The target is an NAD(P)-binding domain-containing protein.

Target sequence: MMKLSILGATGQSGQYLVLHALEEGHEVTALVRNITKLTIQHKNLKVVETNIFSAEQLSEHLQGQDAVISCLGFPYKIFSAISGYTDSVRALVAAMRQSDVSRIIAMTSWYTSPESGQNAPVLVRFFLLPLIRSVLTNMYQMENYLETECADLNWTIVRPPGLKNIPATDKELLTHEGYFVPDPSGYPVTNSVARGDVARFMLCLLNNNEWIKKGVAMCTK

Starting minibinder sequence: SKKGFSAFFNDPDADEEGFKLYDRLWDLIDEIVEESGPDAKDGEFDPDLFRQFLEVLLKIVERMLE

Predicted structure:
């Protein structure tokens, strides 16, 4: 049993993450931008409305926590610069340092590095990735910030492929230290994954030091 | 709380129609790649599947522009 702070709990992946953490017997503090959007009720769930861009407000709720798990998402308008991933992670890291919490598991995406999409299927590479490039760029900037400026923290970056709003399955988890999971020919093994399976993977990392200070691409078989 | 296509990236403002479009987009990609391979060997897409992909993609772009 661990004490977990979860950011992004009102989003689609975050709701699976909160439910799975509670089912595993963890205590969960959900730090949310809008408390009315999280309807899960549980005796071990505390929901706190907070400014996720304020280190001071975040740090009040990180005292005594064992780990932070972030699956934040932000509104995206095409042709608009995105800064939410970098702005939120800088505040979160400052709050973690102030509260002496060192474990963070943060979700980004396959293909965050600009060159990693070259092996994607042509529909993904030439239609989808250009459409979402601003989001992938800000995620990549967040990843680089963790990698270059957060050596004092036990961070892990989790990179999933396309997220489908599906509960956890019993499929085998696949992992690769990189920006997608390749097959033997170097092509991505799949295009999507259940949000519930990403949630169970992120929780598995609480008991495993294998991916500390690494970025891991994952999917299911 | 904006109308961007949030289902891609865990935005809490995603709605049911956005989820359906996003899930359908990935289903179509999976079906096309399974049928034609990831590179779509010299444009050998099933025309009906590719048209459906473009229709879903257009609806997604329209939501991103709002």
């Amino acid at each position: 049993m661990m004490k977990l702070s979860i950011l992004g709990a009102t989003g689609q992946s975050g709701q699976y993450l909160v439910l799975h953490a509670l089912e595993e017997g963890h205590e969960v503090t959900a730090l949310v931008r809008n408390i009315t959007k999280l309807t899960i009720q549980h005796k071990n769930l505390k929901v706190v409305e907070t400014n996720i861009f304020s280190a001071e407000q975040l740090s009040e709720h990180l005292q005594g926590q064992d780990a932070v798990i972030s699956c934040l998402g932000f509104p995206y308008k095409i042709f608009s610069a995105i800064s939410g991933y970098t702005d939120s992670v800088r505040a979160l890291v400052a709050a973690m340092r102030q509260s002496d919490v060192s474990r963070i598991i943060a979700m980004t995406s396959w293909y965050t590095s600009p060159e990693s999409g070259q092996n994607a299927p042509v529909l993904v590479r030439f239609f989808l990735l250009p459409l979402i490039r601003s989001v992938l760029t800000n995620m990549y900037q967040m990843e680089n910030y963790l990698e270059t400026e957060c050596a004092d923290l036990n961070w892990t970056i989790v990179r999933p492929p396309g997220l489908k709003n599906i509960p956890a399955t019993d499929k085998e988890l696949l992992t690769h230290e990189g920006y997608f999971v390749p097959d033997p020919s170097g092509y991505p093994v799949t295009n999507s994954v259940a949000r519930g399976d990403v949630a169970r993977f992120m929780l598995c990392l609480l008991n495993n030091n294998e991916w500390i200070k690494k970025g891991v691409a994952m999917c299911t078989k | 709380s904006k109308k961007g296509f949030s289902a891609f990236f865990n935005d809490p403002d995603a709605d049911e129609e956005g989820f359906k479009l996003y899930d359908r987009l990935w289903d179509l990609i999976d079906e096309i790649v399974e049928e034609s391979g990831p590179d779509a060997k010299d444009g050998e897409f099933d025309p009906d599947l590719f048209r459906q992909f473009l229709e879903v993609l257009l609806k997604i772009v329209e939501r991103m522009l709002e």

All structures and binding outcomes here come from computation, and none has been measured.

## Trp26 and Ile29

What do W26Q and I29V do to the starting design?

They are predicted to be neutral, so the start remains the incumbent, or best design so far. Both first-helix positions loosen their packing against target residues including Val124 and Asn191. Binder Leu25 meanwhile settles against target Leu128, which may compensate.

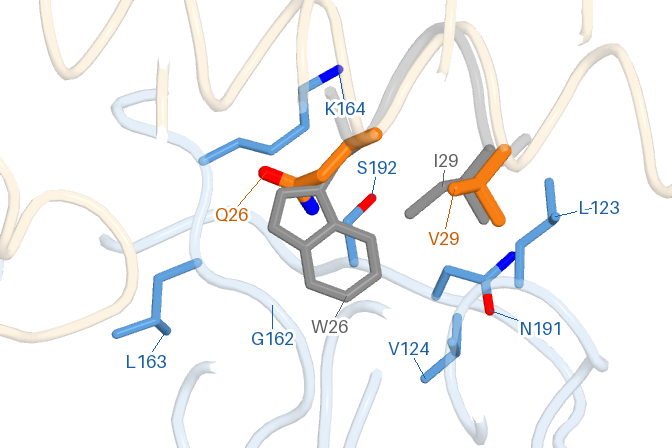
W26Q and I29V near target Val124, Lys164 and Asn191, with old side chains gray, new ones orange and target residues blue. In every panel, a dashed line is a polar contact in that particular model; a bond that most other predictions lack is treated as absent in the text.

## Asp39 and Asp42

How do the loop changes D39K and D42F fare?

This mutant is predicted to stabilize the complex and becomes the incumbent. Binder Asp42 has no lasting contact, whereas Phe42 reaches target Val122, Phe126 and Phe127. Covering that nonpolar patch may outweigh losing binder Pro38's packing and position 39's hydrogen bond to target Tyr187, though neither change is tested alone.

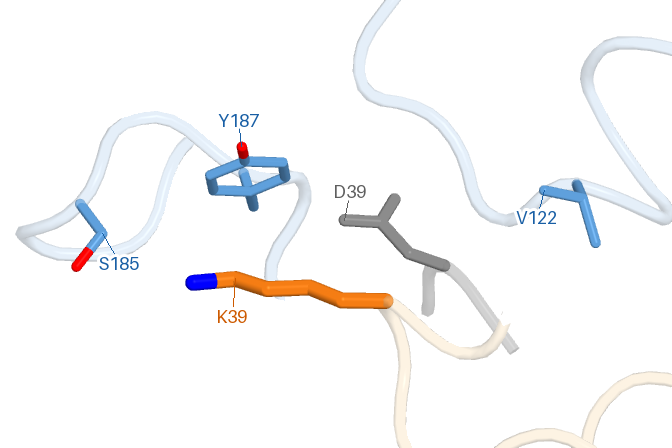
D39K beside target Val122, Ser185 and Tyr187.

## Phe8 and Asp13

What follows from F8V and D13E in the opening loop?

The predicted effect is neutral, and the incumbent stays. The smaller valine loses phenylalanine's contacts with target Leu128 and Ile132, while glutamate preserves the salt bridge to target Lys37. New contacts from binder Asp23 and Trp26 may offset the loss.

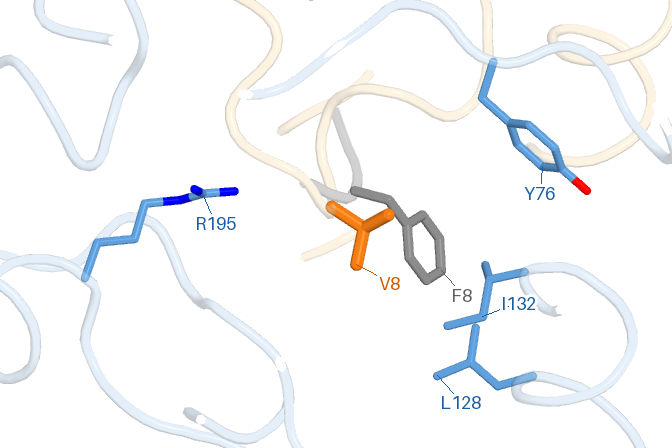
F8V with target Tyr76, Leu128, Ile132 and Arg195.

## Leu25 and Asp27

What if the first helix takes L25E and D27L?

The pair is predicted to be strongly deleterious and is dropped. The mutant cannot be placed reliably on the target, so any explanation is tentative. Leucine cannot keep binder Asp27's salt bridge to target Lys164, and glutamate would bring a charge near the target's nonpolar Leu128.

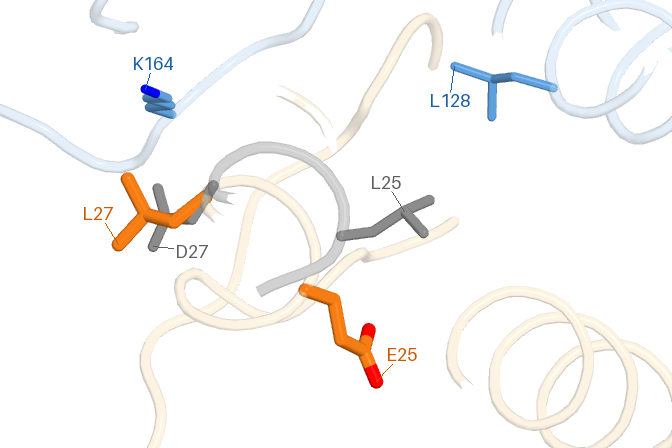
L25E and D27L with target Leu128 and Lys164.

## Asn10 and Pro12

How does the opening loop respond to N10D and P12E?

The prediction is neutral, leaving the incumbent in place. Binder Asp10 still hydrogen-bonds to target Ser13 and now forms a salt bridge with target Arg195, while Glu12 adds another with target Arg33. The cost of taking these charges out of water may cancel the gain.

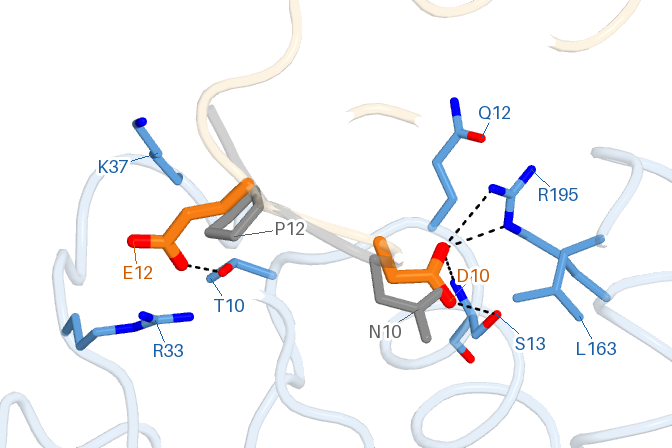
N10D and P12E among target Ser13, Arg33 and Arg195.

## Asn10 and Lys39

And when N10D comes with K39P?

This combination is predicted to destabilize the complex and is set aside. Binder Asp10 again pairs with target Arg195, and proline, like lysine, rests on target Tyr187. The contacts do not explain the decline, although proline may restrict the loop unfavorably.

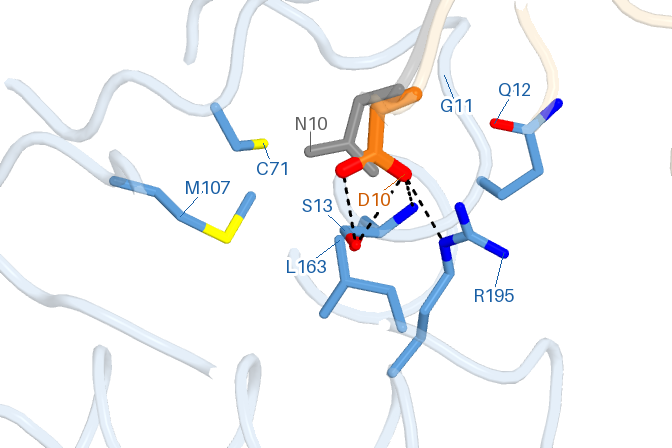
N10D near target Gln12, Ser13 and Arg195.

## Phe19 and Leu57

What comes of F19L and L57Y, one in each helix?

Together they are predicted to be beneficial, and both are carried forward. Binder Leu19 maintains the contact with target Gln12. Tyr57 still lies against target Phe127, but also hydrogen-bonds to its backbone and reaches target Leu131, suggesting that a ring with a polar tip suits this site.

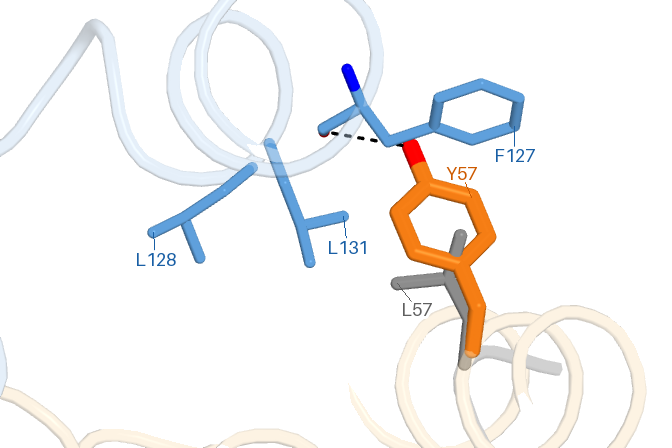
L57Y against target Phe127, Leu128 and Leu131.

## Phe45 and Glu66

Where do F45I and E66Q leave the design?

They are predicted to stabilize the complex, making this mutant the incumbent. In the binder's middle loop, Ile45 keeps target Leu123 but gives up Val122, perhaps making room for binder Phe42, which now also meets Leu123. Terminal residue 66 only grazes target Lys77 either way, and each change's share is unknown.

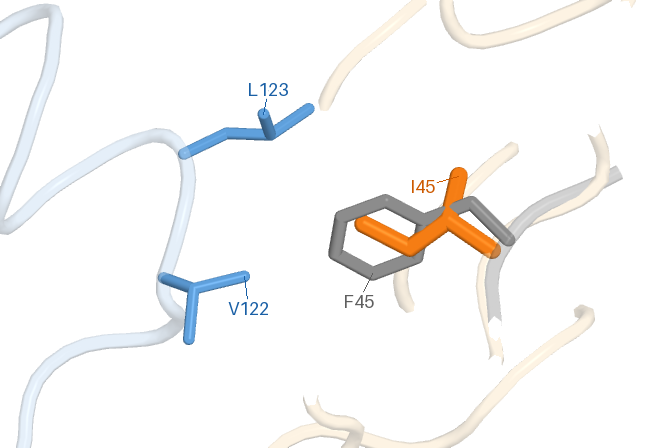
F45I beside target Val122 and Leu123.

## Phe9 and Met64

What is the effect of F9W with M64V?

It is predicted to be neutral, and neither is kept. In the opening loop, tryptophan retains target Ile132, Val135 and Met139 but loses Leu136. In the second helix, valine loses target Leu131. New backbone hydrogen bonds to target Gly73 and Ile78 may make up the difference.

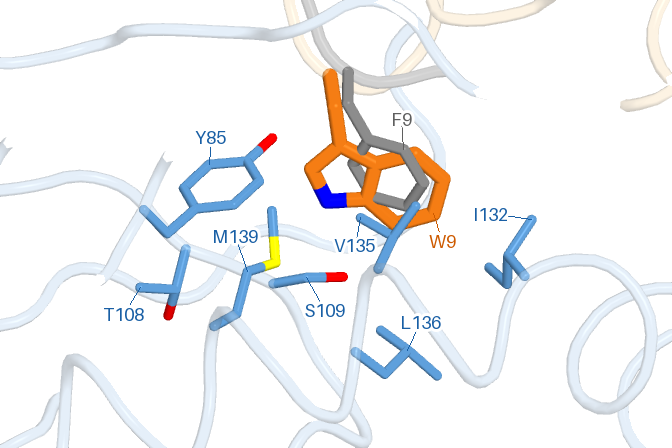
F9W among target Ile132, Val135, Leu136 and Met139.

## Ala40 and Tyr57

How does a mutant with A40L and Y57F compare?

It is predicted to be deleterious, so the incumbent stands. Binder loop residue 40 merely brushes target Val122 in both forms. Phe57 preserves tyrosine's packing but lacks the hydroxyl that bonds to the backbone of target Phe127, a plausible cause, though A40L could contribute.

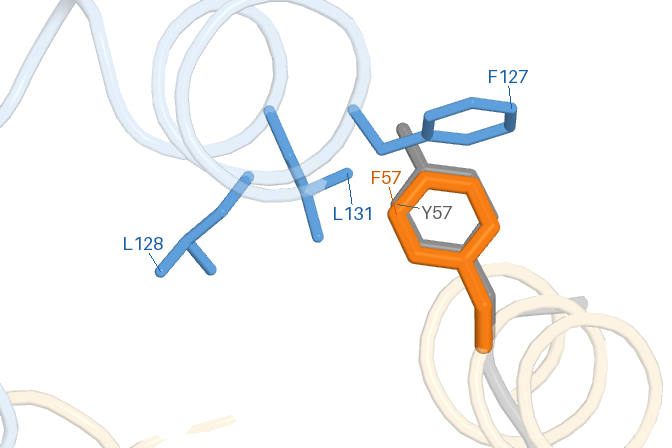
Y57F with target Phe127, Leu128 and Leu131.

## Leu25 and Val33

What about the larger side chains of L25W and V33I?

These first-helix changes are predicted to destabilize the complex and are discarded. Tryptophan gains packing against target Phe127 and Leu128, and isoleucine stays on target Pro121. However, binder Ile29 and Asp30 both lose target Asn191, suggesting that the added bulk shifts the helix.

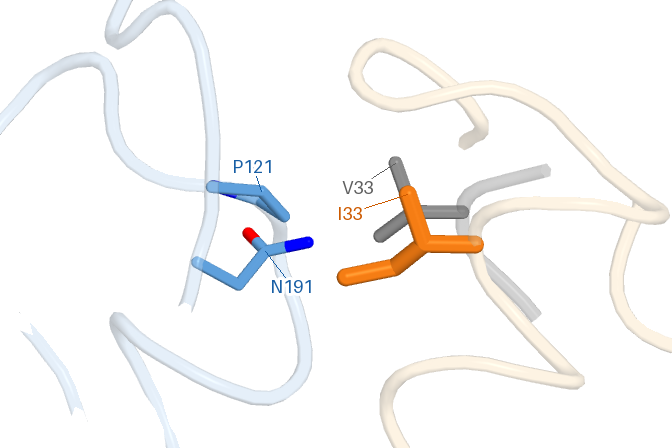
V33I near target Pro121 and Asn191.

## Phe53 and Met64

How does the second helix take F53W and M64I?

The mutant is predicted to be neutral and is not adopted. Binder residue 53 still covers target Leu123 and Phe127, and residue 64 still meets target Tyr76, Ile78 and Leu131. Both sites seem to accept another sizable nonpolar side chain.

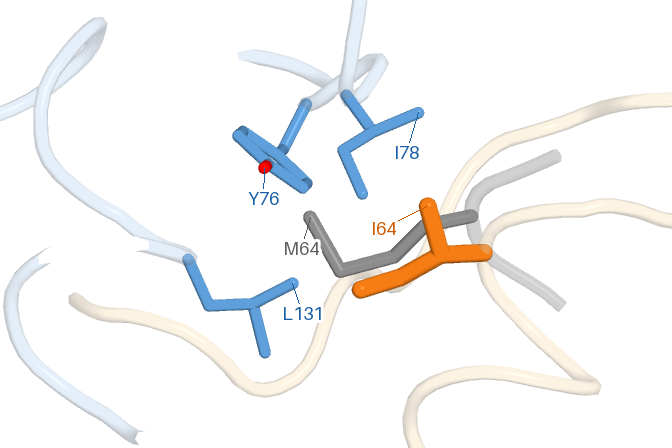
M64I beside target Tyr76, Ile78 and Leu131.

## Ile45 and Phe53

What happens with I45W and F53V?

The predicted effect is deleterious, and the incumbent holds. Tryptophan adds contact with target Val122, but valine falls short of target Phe127, and binder Phe42 loses target Leu123. Crowding in the loop, thinner packing from the helix, or both could be responsible.

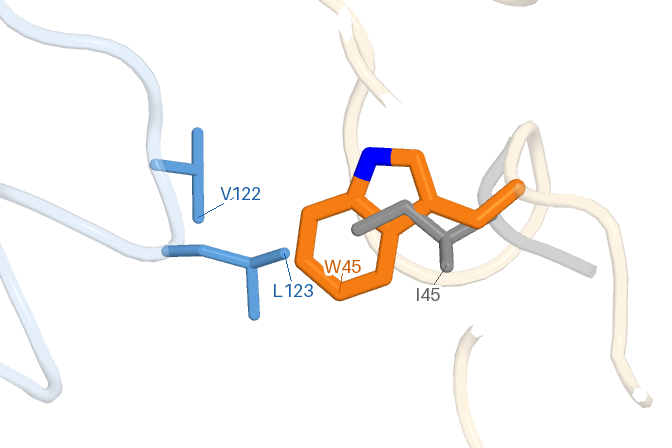
I45W with target Val122 and Leu123.

## Trp26 and Pro38

How does W26Q fare alongside P38G?

The pair is predicted to destabilize the complex and is left behind. Glutamine gains a hydrogen bond to the backbone of target Leu163 but loses target Leu128 and Asn191, while glycine gives up a faint contact with target Pro121. Since W26Q appears in an earlier neutral mutant, a floppier loop or the altered background may matter here.

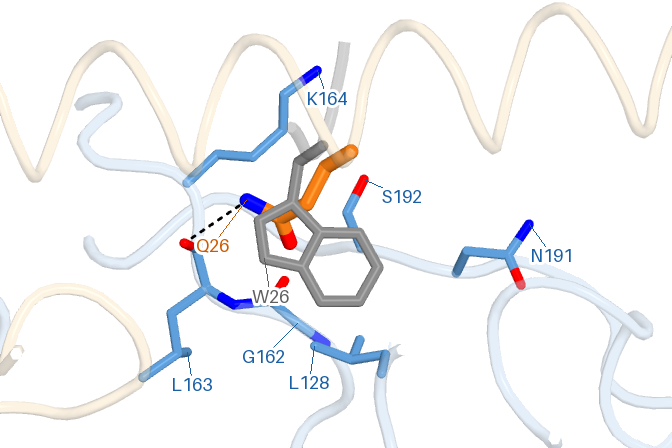
W26Q among target Leu128, Leu163, Lys164 and Asn191.

## Ala7 and Leu54

What do A7M and L54K bring?

They are predicted to be neutral, so the incumbent is unchanged. Binder loop residue 7 loses its backbone hydrogen bond to target Arg195, and helix residue 54 leaves target Phe127. Added contacts from binder Asp23 and Trp26 may balance this.

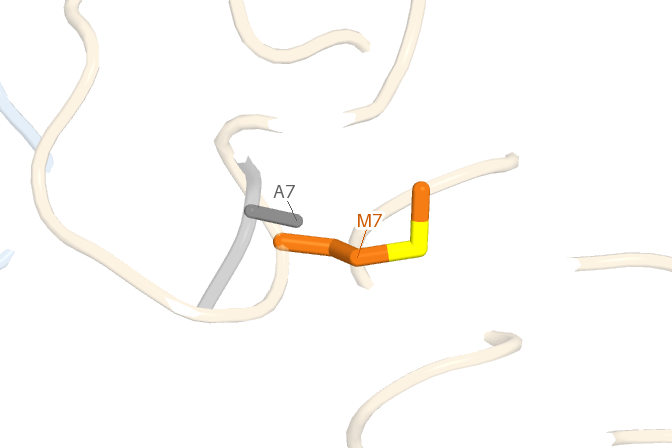
A7M on the binder.

## The overall picture

Which design comes out best?

The one combining D39K, D42F, F19L, L57Y, F45I and E66Q, which is predicted to form a far more stable complex than the start.

Final sequence: SKKGFSAFFNDPDADEEGLKLYDRLWDLIDEIVEESGPKAKFGEIDPDLFRQFLEVYLKIVERMLQ

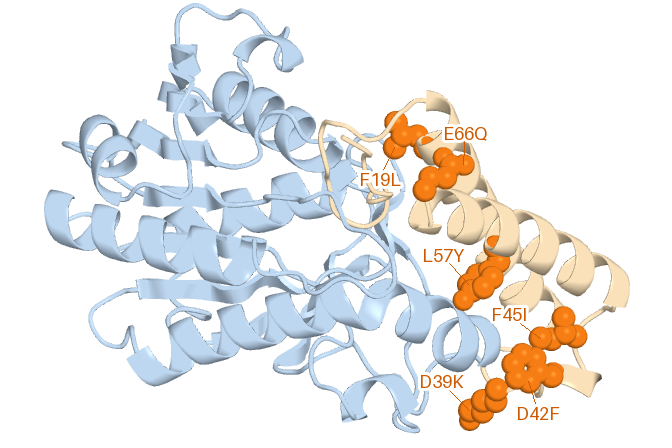
The final complex, with the target pale blue, the binder pale orange and side chains that differ from the start as orange spheres.

What does this target want from a binder?

The predictions favor nonpolar cover for target Val122, Leu123, Phe126 and Phe127: phenylalanine at binder position 42, isoleucine at 45, an aromatic ring at 53, and tyrosine at 57 for its added hydrogen bond. They also support a binder aromatic at 9, a nonpolar residue at 64, a hydrogen-bonding side chain at 10, and acids at 13 and 27 facing target Lys37 and Lys164.

They disfavor an acid at binder position 25 combined with loss of the one at 27, extra bulk at 25 and 33, tryptophan at 45 with valine at 53, and possibly glycine at 38 or proline at 39. Because all changes come in pairs, each single-position preference remains an inference.